Researcher: A glutamine on one strand of the target, a cupin type-2 domain-containing protein, meets both chains of the starting antibody Fv.

Target: MSDTTVMKVSSGRSPTGQMGQKYLASGIQVSMRLWEREPPGDAKQPTARDYETVGFVIAGRAELLIEGQMVRLEPGDSWTVPKGASHAYKIIEPFTAVEATSPPAGVHGRDETGATPSGKT

Starting design: VH: QVQLQESGPGLVKPSQTLSLTCSFSGFSLSRSNNTIGWIRQPSGKGLEWLAHITSYGEKNYNPSLKSRLTISKDTSKNQVSLKITSVTAADTAVYFCARNKLSKKRSESWGQGTLVTVSS VL: DIQMTQSTSSLSASVGDRVTITCRASQSIYWVLNWYQQKPGKAVKLLIYWASKLQSGVPSRFSGSGSGTDYTLTISSLQQEDFATYFCQQRSDEGTTFGQGTKLEIK

A model of the two together, with the target as the first chain:
Amino acid sequence: MSDTTVMKVSSGRSPTGQMGQKYLASGIQVSMRLWEREPPGDAKQPTARDYETVGFVIAGRAELLIEGQMVRLEPGDSWTVPKGASHAYKIIEPFTAVEATSPPAGVHGRDETGATPSGKT
Amino acid sequence: QVQLQESGPGLVKPSQTLSLTCSFSGFSLSRSNNTIGWIRQPSGKGLEWLAHITSYGEKNYNPSLKSRLTISKDTSKNQVSLKITSVTAADTAVYFCARNKLSKKRSESWGQGTLVTVSS
Amino acid sequence: DIQMTQSTSSLSASVGDRVTITCRASQSIYWVLNWYQQKPGKAVKLLIYWASKLQSGVPSRFSGSGSGTDYTLTISSLQQEDFATYFCQQRSDEGTTFGQGTKLEIK
């Protein structure tokens, strides 16, 4: 992808897996993705990513299990998953949140050989 | 170097309030990823978590003891306090404070503990 | 409330032995399981967190494993300084709980 000074991405036009996060705007250093009404469910196998994630909760409730403890996420909370930190999410109430990653996560993790966009982050 | 030191009254009479202080050095409890908690151990028995407080002031309590516990911090004095109301002999224990740093290289340090005896 | 059970309260072993200590949770704790070492007169020491990660400075003879409700601490070649009481702890919810401890004694 060539460099762009300004890029708009509508969430209604963003690519999504059937149960995965929507990939939003992406720059060279940072990208965004959207959890949109993720259904409740148990935590899956922990993962560690080669990127840092910060997030902000718009609606719902989740529990982040990270590096040996639980962190509750509610509307208005923000959180960080450091690069390399082992974590998993347990969705308690339908969960909507925006995440930003550095370096960009979605460009490298779309197919089965890389990370999926679903709740594995 | 991280250090934690518990202090308390040694002896407390039943029905009184037990007050404990954790004095610490070597880290900040102001807008950091550090948390201080309290754990106790009755003689010859296991460990029981009581409470913890984050650098942002979020407090969590053991649900079975919550109505009797108050945790607070004074970042200017590098101290965290725990109060336990209406004590009984069941509250006789060694009380520890511990510092937990949440990161991908998690770090945890405990104080040596202070004995509190509840007796008439 | 999640209960943690260490079915063995005391073990006897010799220097050089391989020792396994077990811990069971009353419900799944999603690998949020820590192991601690306690010796008389010494500060309690975190050994293992996240079921299998070694705390910095902990010898590699210590290892942890498990998932769901069943977790183990293994000491591959017991040393003189390893005689202590070992506790597991779950932190998967707000009601953090410890097992009752397993005392490892010289045979």

Modeller: That is Gln69. Numbering is sequential along each chain; binder residues are marked VH or VL, and unmarked ones are the target's. All structures and binding outcomes here are computed predictions, not measurements. Each variant is built on and compared with the template, the best design so far.

Researcher: What do VH Leu102→Val and VL Arg91→Gly do?

Modeller: They greatly reduce predicted binding. Both original residues rest against Gln69, and VL Arg91 forms a backbone hydrogen bond with Met70. The variant has no reliable pose. Shorter side chains may leave Gln69 unsupported, but neither substitution is isolated.

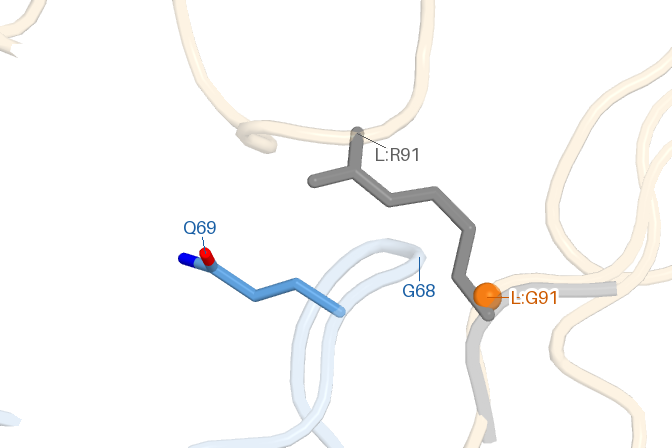
VL Arg91→Gly near Gly68 and Gln69, with the old side chain gray, the new orange and the target's residues blue. Only one of the repeated predictions is pictured each time, with dashes for its possible hydrogen bonds; only those that persist from model to model count as bonds in the text.

Researcher: And VL Arg91→Phe with VL Ser92→Val?

Modeller: Predicted binding is sharply reduced. In the template, VL Ser92 grazes Leu65 and Met70, beside the backbone bond from VL Arg91. No convincing complex forms, perhaps because the two hydrophobic replacements distort this stretch of loop.

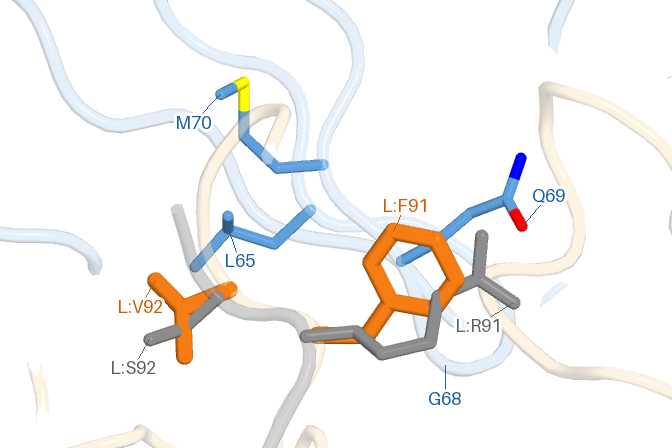
VL Arg91→Phe and VL Ser92→Val, overlaid on the template's pose near Leu65, Gln69 and Met70.

Researcher: What about VH Asn100→Leu with VL Arg91→Tyr?

Modeller: Again, predicted binding is much reduced. Leucine cannot reproduce the hydrogen bond from VH Asn100 to Gln69, and tyrosine puts a rigid ring where flexible arginine meets that glutamine. Either could explain the uncertain docking.

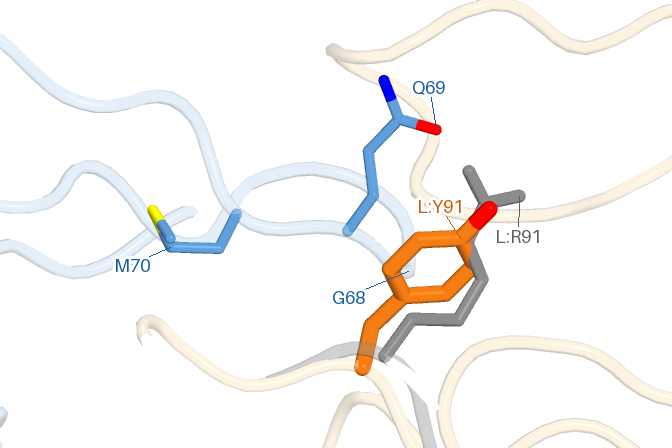
VL Arg91→Tyr, overlaid on the template's pose near Gly68, Gln69 and Met70.

Researcher: How do VH Thr35→Gly and VL Trp31→Gly fare?

Modeller: Predicted binding is greatly reduced, with no dependable pose. VL Trp31 covers Lys44, Gln45 and Pro46, while VH Thr35 has no steady target contact. Besides removing that cover, the glycines may loosen the binder's loops.

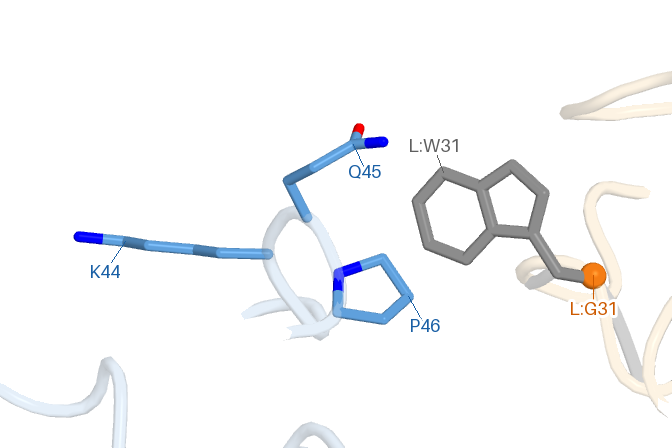
VL Trp31→Gly, overlaid on the template's pose near Lys44, Gln45 and Pro46.

Researcher: And VH Lys104→Arg with VL Trp31→Gln?

Modeller: Predicted binding is essentially unchanged, so the template stays. VH Arg104 still lies against Gly84 and Ala85 but loses lysine's hydrogen bond to the Lys83 backbone. VL Gln31 only brushes Gln45, while VH Leu102 gains contact with Ile66. The tryptophan ring seems dispensable, at least in this pairing.

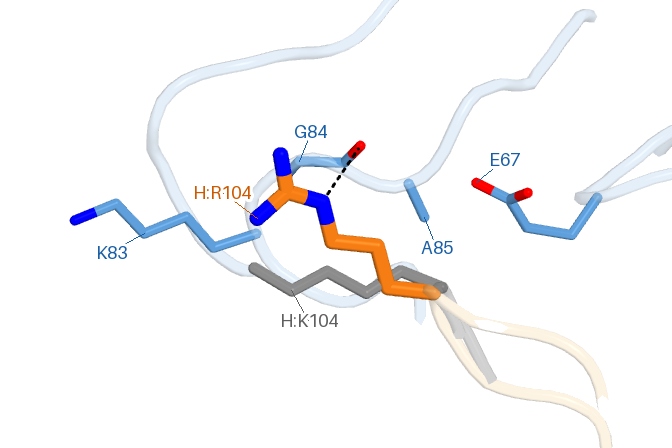
VH Lys104→Arg near Lys83, Gly84 and Ala85.

Researcher: What follows from VH Asn100→Val and VH Lys104→Ile?

Modeller: A large reduction in predicted binding. Neither hydrocarbon side chain can supply the original hydrogen bonds to Gln69 and Lys83, and docking becomes uncertain. The previous variant tolerates losing the Lys83 bond, so that loss alone is an unlikely explanation.

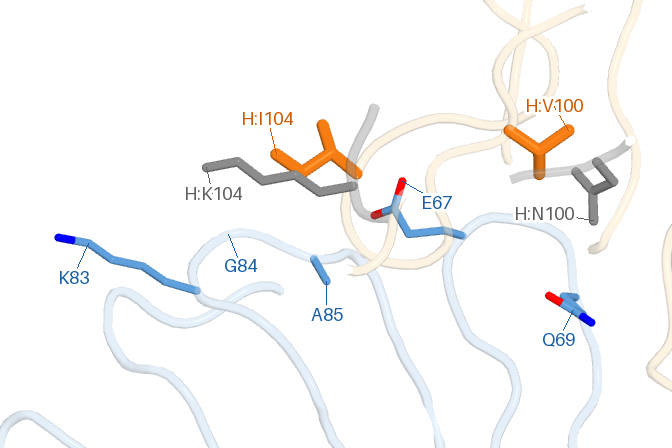
VH Asn100→Val and VH Lys104→Ile near Gln69, Lys83 and Gly84.

Researcher: What about VH Lys105→Gly with VH Arg106→Lys?

Modeller: Predicted binding is improved, and both substitutions enter the template. VH Lys105 has no steady contact, whereas its replacement lightly touches Glu67. VH Arg106 hydrogen-bonds to the Gly68 backbone; lysine bonds to Gln69 instead. VH Lys104 also loses contact with Ala85. Glycine may let the loop settle more comfortably, though the substitutions' contributions cannot be separated.

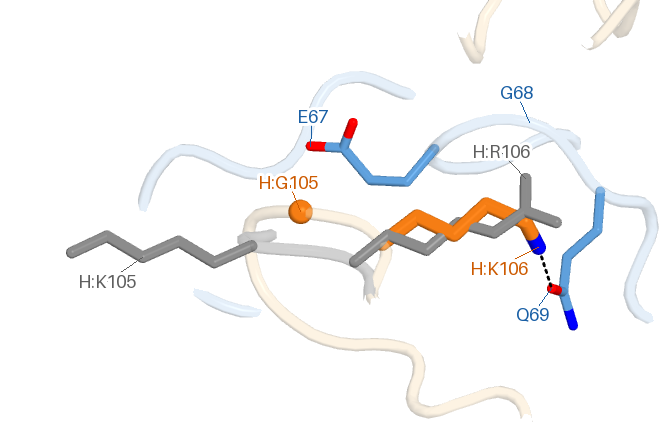
VH Lys105→Gly and VH Arg106→Lys near Glu67, Gly68 and Gln69.

Researcher: How does that template respond to VL Trp31→Val and VL Lys53→Leu?

Modeller: Its predicted binding is greatly reduced, leaving no credible pose. Leucine cannot keep the salt bridge from VL Lys53 to Glu67, and valine offers less surface to the Lys44–Pro46 loop. Losing the charge pair plausibly contributes.

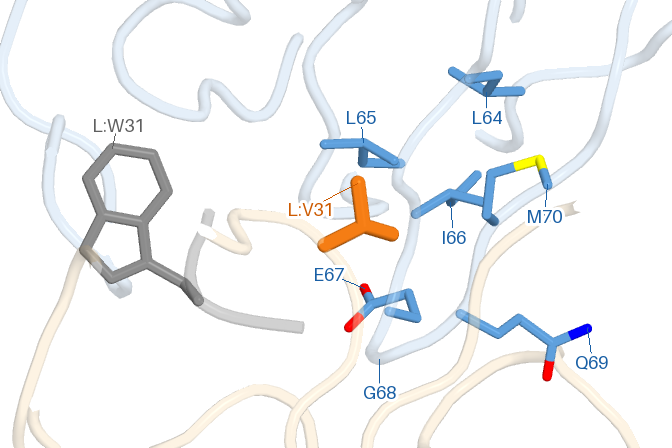
VL Trp31→Val, overlaid on the template's pose, with target residues Leu64 through Met70.

Researcher: And VH Thr35→Gly with VL Trp31→Gly, now on this template?

Modeller: Predicted binding is sharply reduced here too. The ring covering Lys44, Gln45 and Pro46 disappears, and no clear pose emerges. The altered VH loop evidently does not compensate for this pair.

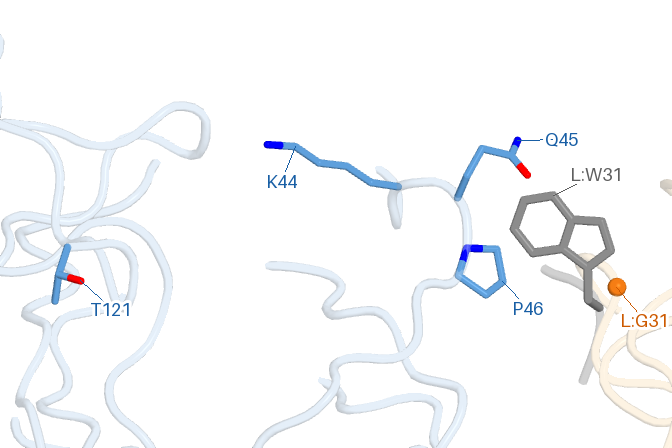
VL Trp31→Gly with Lys44, Gln45 and Pro46.

Researcher: What do VL Trp31→Ser and VL Trp50→Ile give?

Modeller: Much reduced predicted binding, with docking unresolved. Both tryptophans meet Pro46. VL Trp50 also spreads across Leu65, Glu67, Gly68, Ser86 and His87, hydrogen-bonding to Ser86. Isoleucine has neither that broad face nor a side-chain donor, which probably matters, although the serine may contribute.

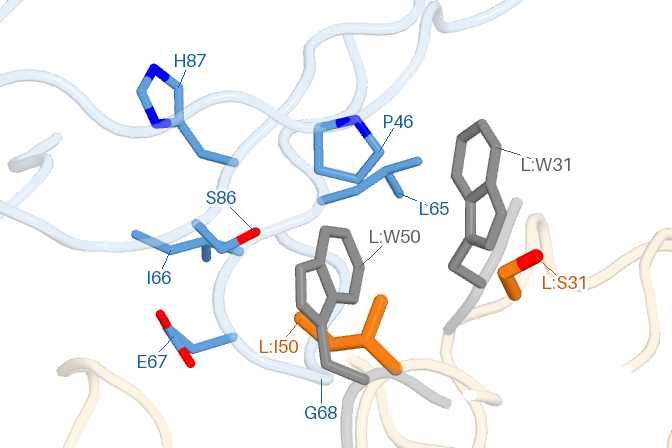
VL Trp31→Ser and VL Trp50→Ile with Pro46, Leu65, Glu67 and Ser86.

Researcher: And VH Leu102→Phe with VL Trp50→Asn?

Modeller: This pair greatly reduces predicted binding and yields no trustworthy pose. Asparagine can hydrogen-bond but is probably too small to span the tryptophan's patch. Phenylalanine may also crowd Glu67 and Gln69, which VH Leu102 touches in this template.

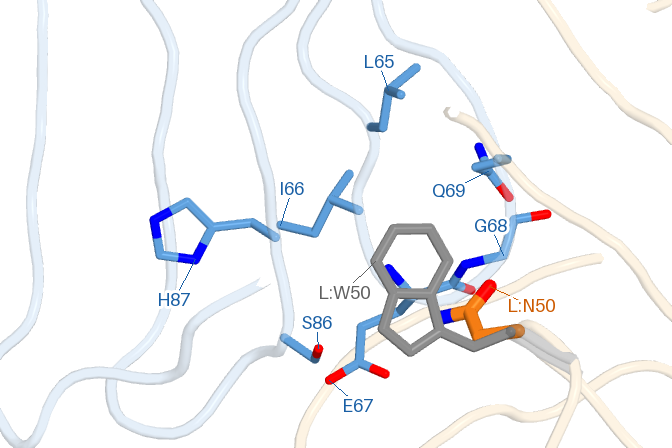
VL Trp50→Asn, overlaid on the template's pose near Leu65, Glu67 and Ser86.

Researcher: What about VH Leu102→Arg with VL Trp31→Leu?

Modeller: Predicted binding is strongly reduced. A long, charged side chain replaces the leucine against Glu67 and Gln69, and the ring beside Pro46 is gone. Arginine might seem suited to Glu67, but without a reliable pose, the contacts cannot explain the result.

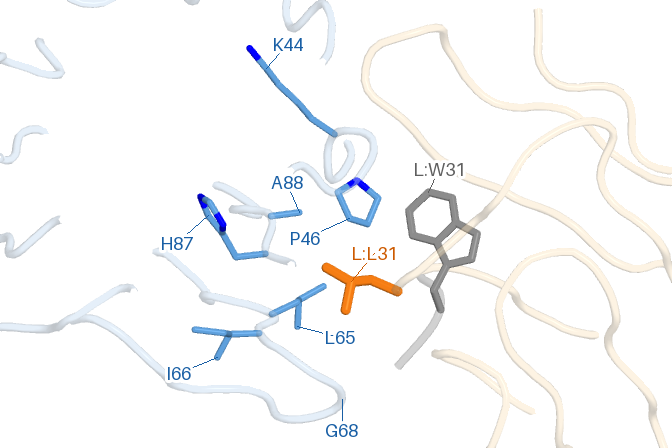
VL Trp31→Leu with Lys44, Pro46 and Leu65.

Researcher: How do VH Leu102→Ile and VH Lys104→Arg compare?

Modeller: They leave predicted binding about unchanged and are not carried forward. VH Ile102 keeps the Glu67 and Gln69 contacts and adds Ile66, while VH Arg104 touches Gly84 as lysine does. Similar chemistry appears to preserve the fit.

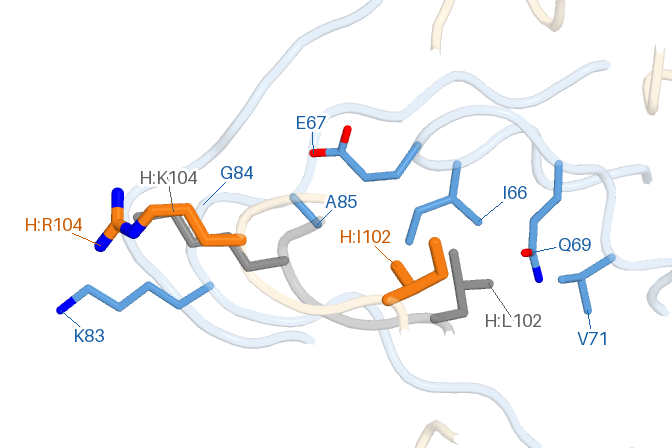
VH Leu102→Ile and VH Lys104→Arg near Ile66, Glu67, Gln69 and Gly84.

Researcher: And VL Val32→Lys with VL Glu94→Tyr?

Modeller: Predicted binding is greatly reduced, and the pose is uncertain. VL Val32 nestles against Leu65, Gly68 and Gln69, where a long, charged lysine may fit poorly. Tyrosine also cannot maintain the salt bridge from VL Glu94 to Arg72.

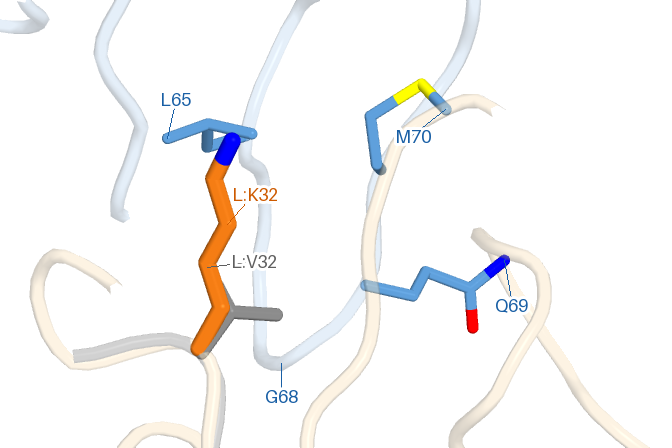
VL Val32→Lys, overlaid on the template's pose near Leu65, Gly68 and Gln69.

Researcher: What happens with VH Gly105→Val and VL Asn34→Met?

Modeller: There is a large reduction in predicted binding, with no settled pose. VL Asn34 hydrogen-bonds to the Gly68 backbone, which methionine's side chain cannot do. Valine may also restrict the loop where VH Gly105 skims Glu67.

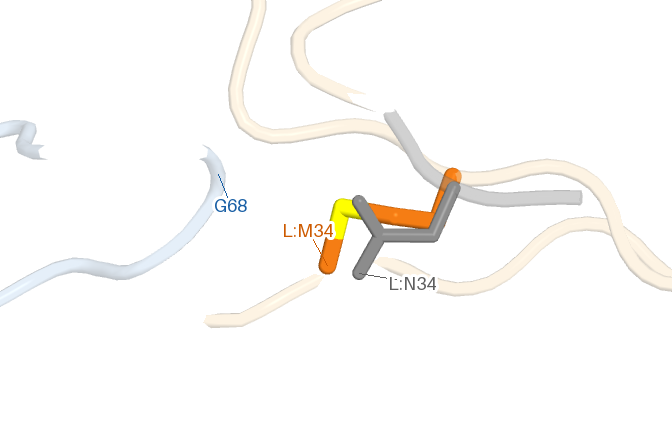
VL Asn34→Met near Gly68.

Researcher: And VH Ser107→Lys with VL Ser92→Tyr?

Modeller: Predicted binding is improved, and the template takes both. VL Ser92 only grazes Glu63, Leu65 and Met70; tyrosine lies against them and hydrogen-bonds to Glu63 and Lys90. Its ring and hydroxyl seem suited to a hydrophobic patch with charged edges. Meanwhile, VH Asn100 and VH Lys106 lose their bonds to Gln69, and VL Val32 leaves Leu65. VH position 107 has no steady contact before or after, so tyrosine is the likelier contributor, though no variant isolates it.

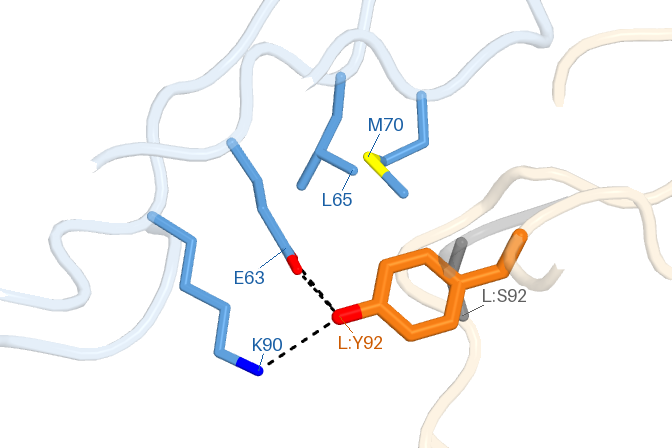
VL Ser92→Tyr near Glu63, Leu65, Met70 and Lys90.

Researcher: Which design is best overall?

Modeller: That one, carrying VH Lys105→Gly, VH Arg106→Lys, VH Ser107→Lys and VL Ser92→Tyr. Predicted binding is greatly improved over the start, with moderate confidence in the modelled interface.

Final design: VH: QVQLQESGPGLVKPSQTLSLTCSFSGFSLSRSNNTIGWIRQPSGKGLEWLAHITSYGEKNYNPSLKSRLTISKDTSKNQVSLKITSVTAADTAVYFCARNKLSKGKKESWGQGTLVTVSS VL: DIQMTQSTSSLSASVGDRVTITCRASQSIYWVLNWYQQKPGKAVKLLIYWASKLQSGVPSRFSGSGSGTDYTLTISSLQQEDFATYFCQQRYDEGTTFGQGTKLEIK

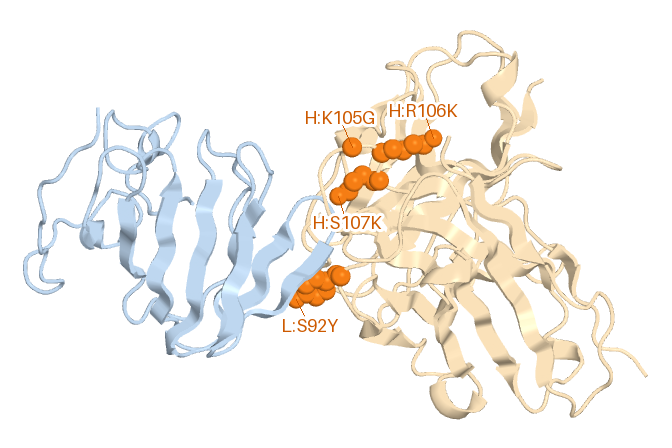
The final complex, with the target pale blue, the binder pale orange and side chains differing from the start as orange spheres.

Researcher: What does this target want from a binder?

Modeller: The predictions favor an interface carried by VL aromatics that can also hydrogen-bond: VL Tyr30 at Asp42 and Lys90, VL Trp50 across Pro46, Leu65–Gly68 and Ser86, and VL Tyr92 at Glu63, Leu65, Met70 and Lys90. Around them, they favor compact VL Val32 against Gly68 and Gln69, with aromatic VL Tyr49 and positive VL Lys53 at Glu67. VL Trp31 covers Gln45 and Pro46, though glutamine is tolerated in one pairing. In VH, they favor leucine or isoleucine at 102, a positive residue at 104, and glycine followed by lysine at 105–106.

They disfavor shrinking VL Trp50, replacing VL Arg91 with glycine or aromatics, charging VL position 32, and putting hydrophobic residues in place of VH Asn100, VL Asn34 or VL Lys53. Each warning rests on paired substitutions, so blame for any single position remains an inference.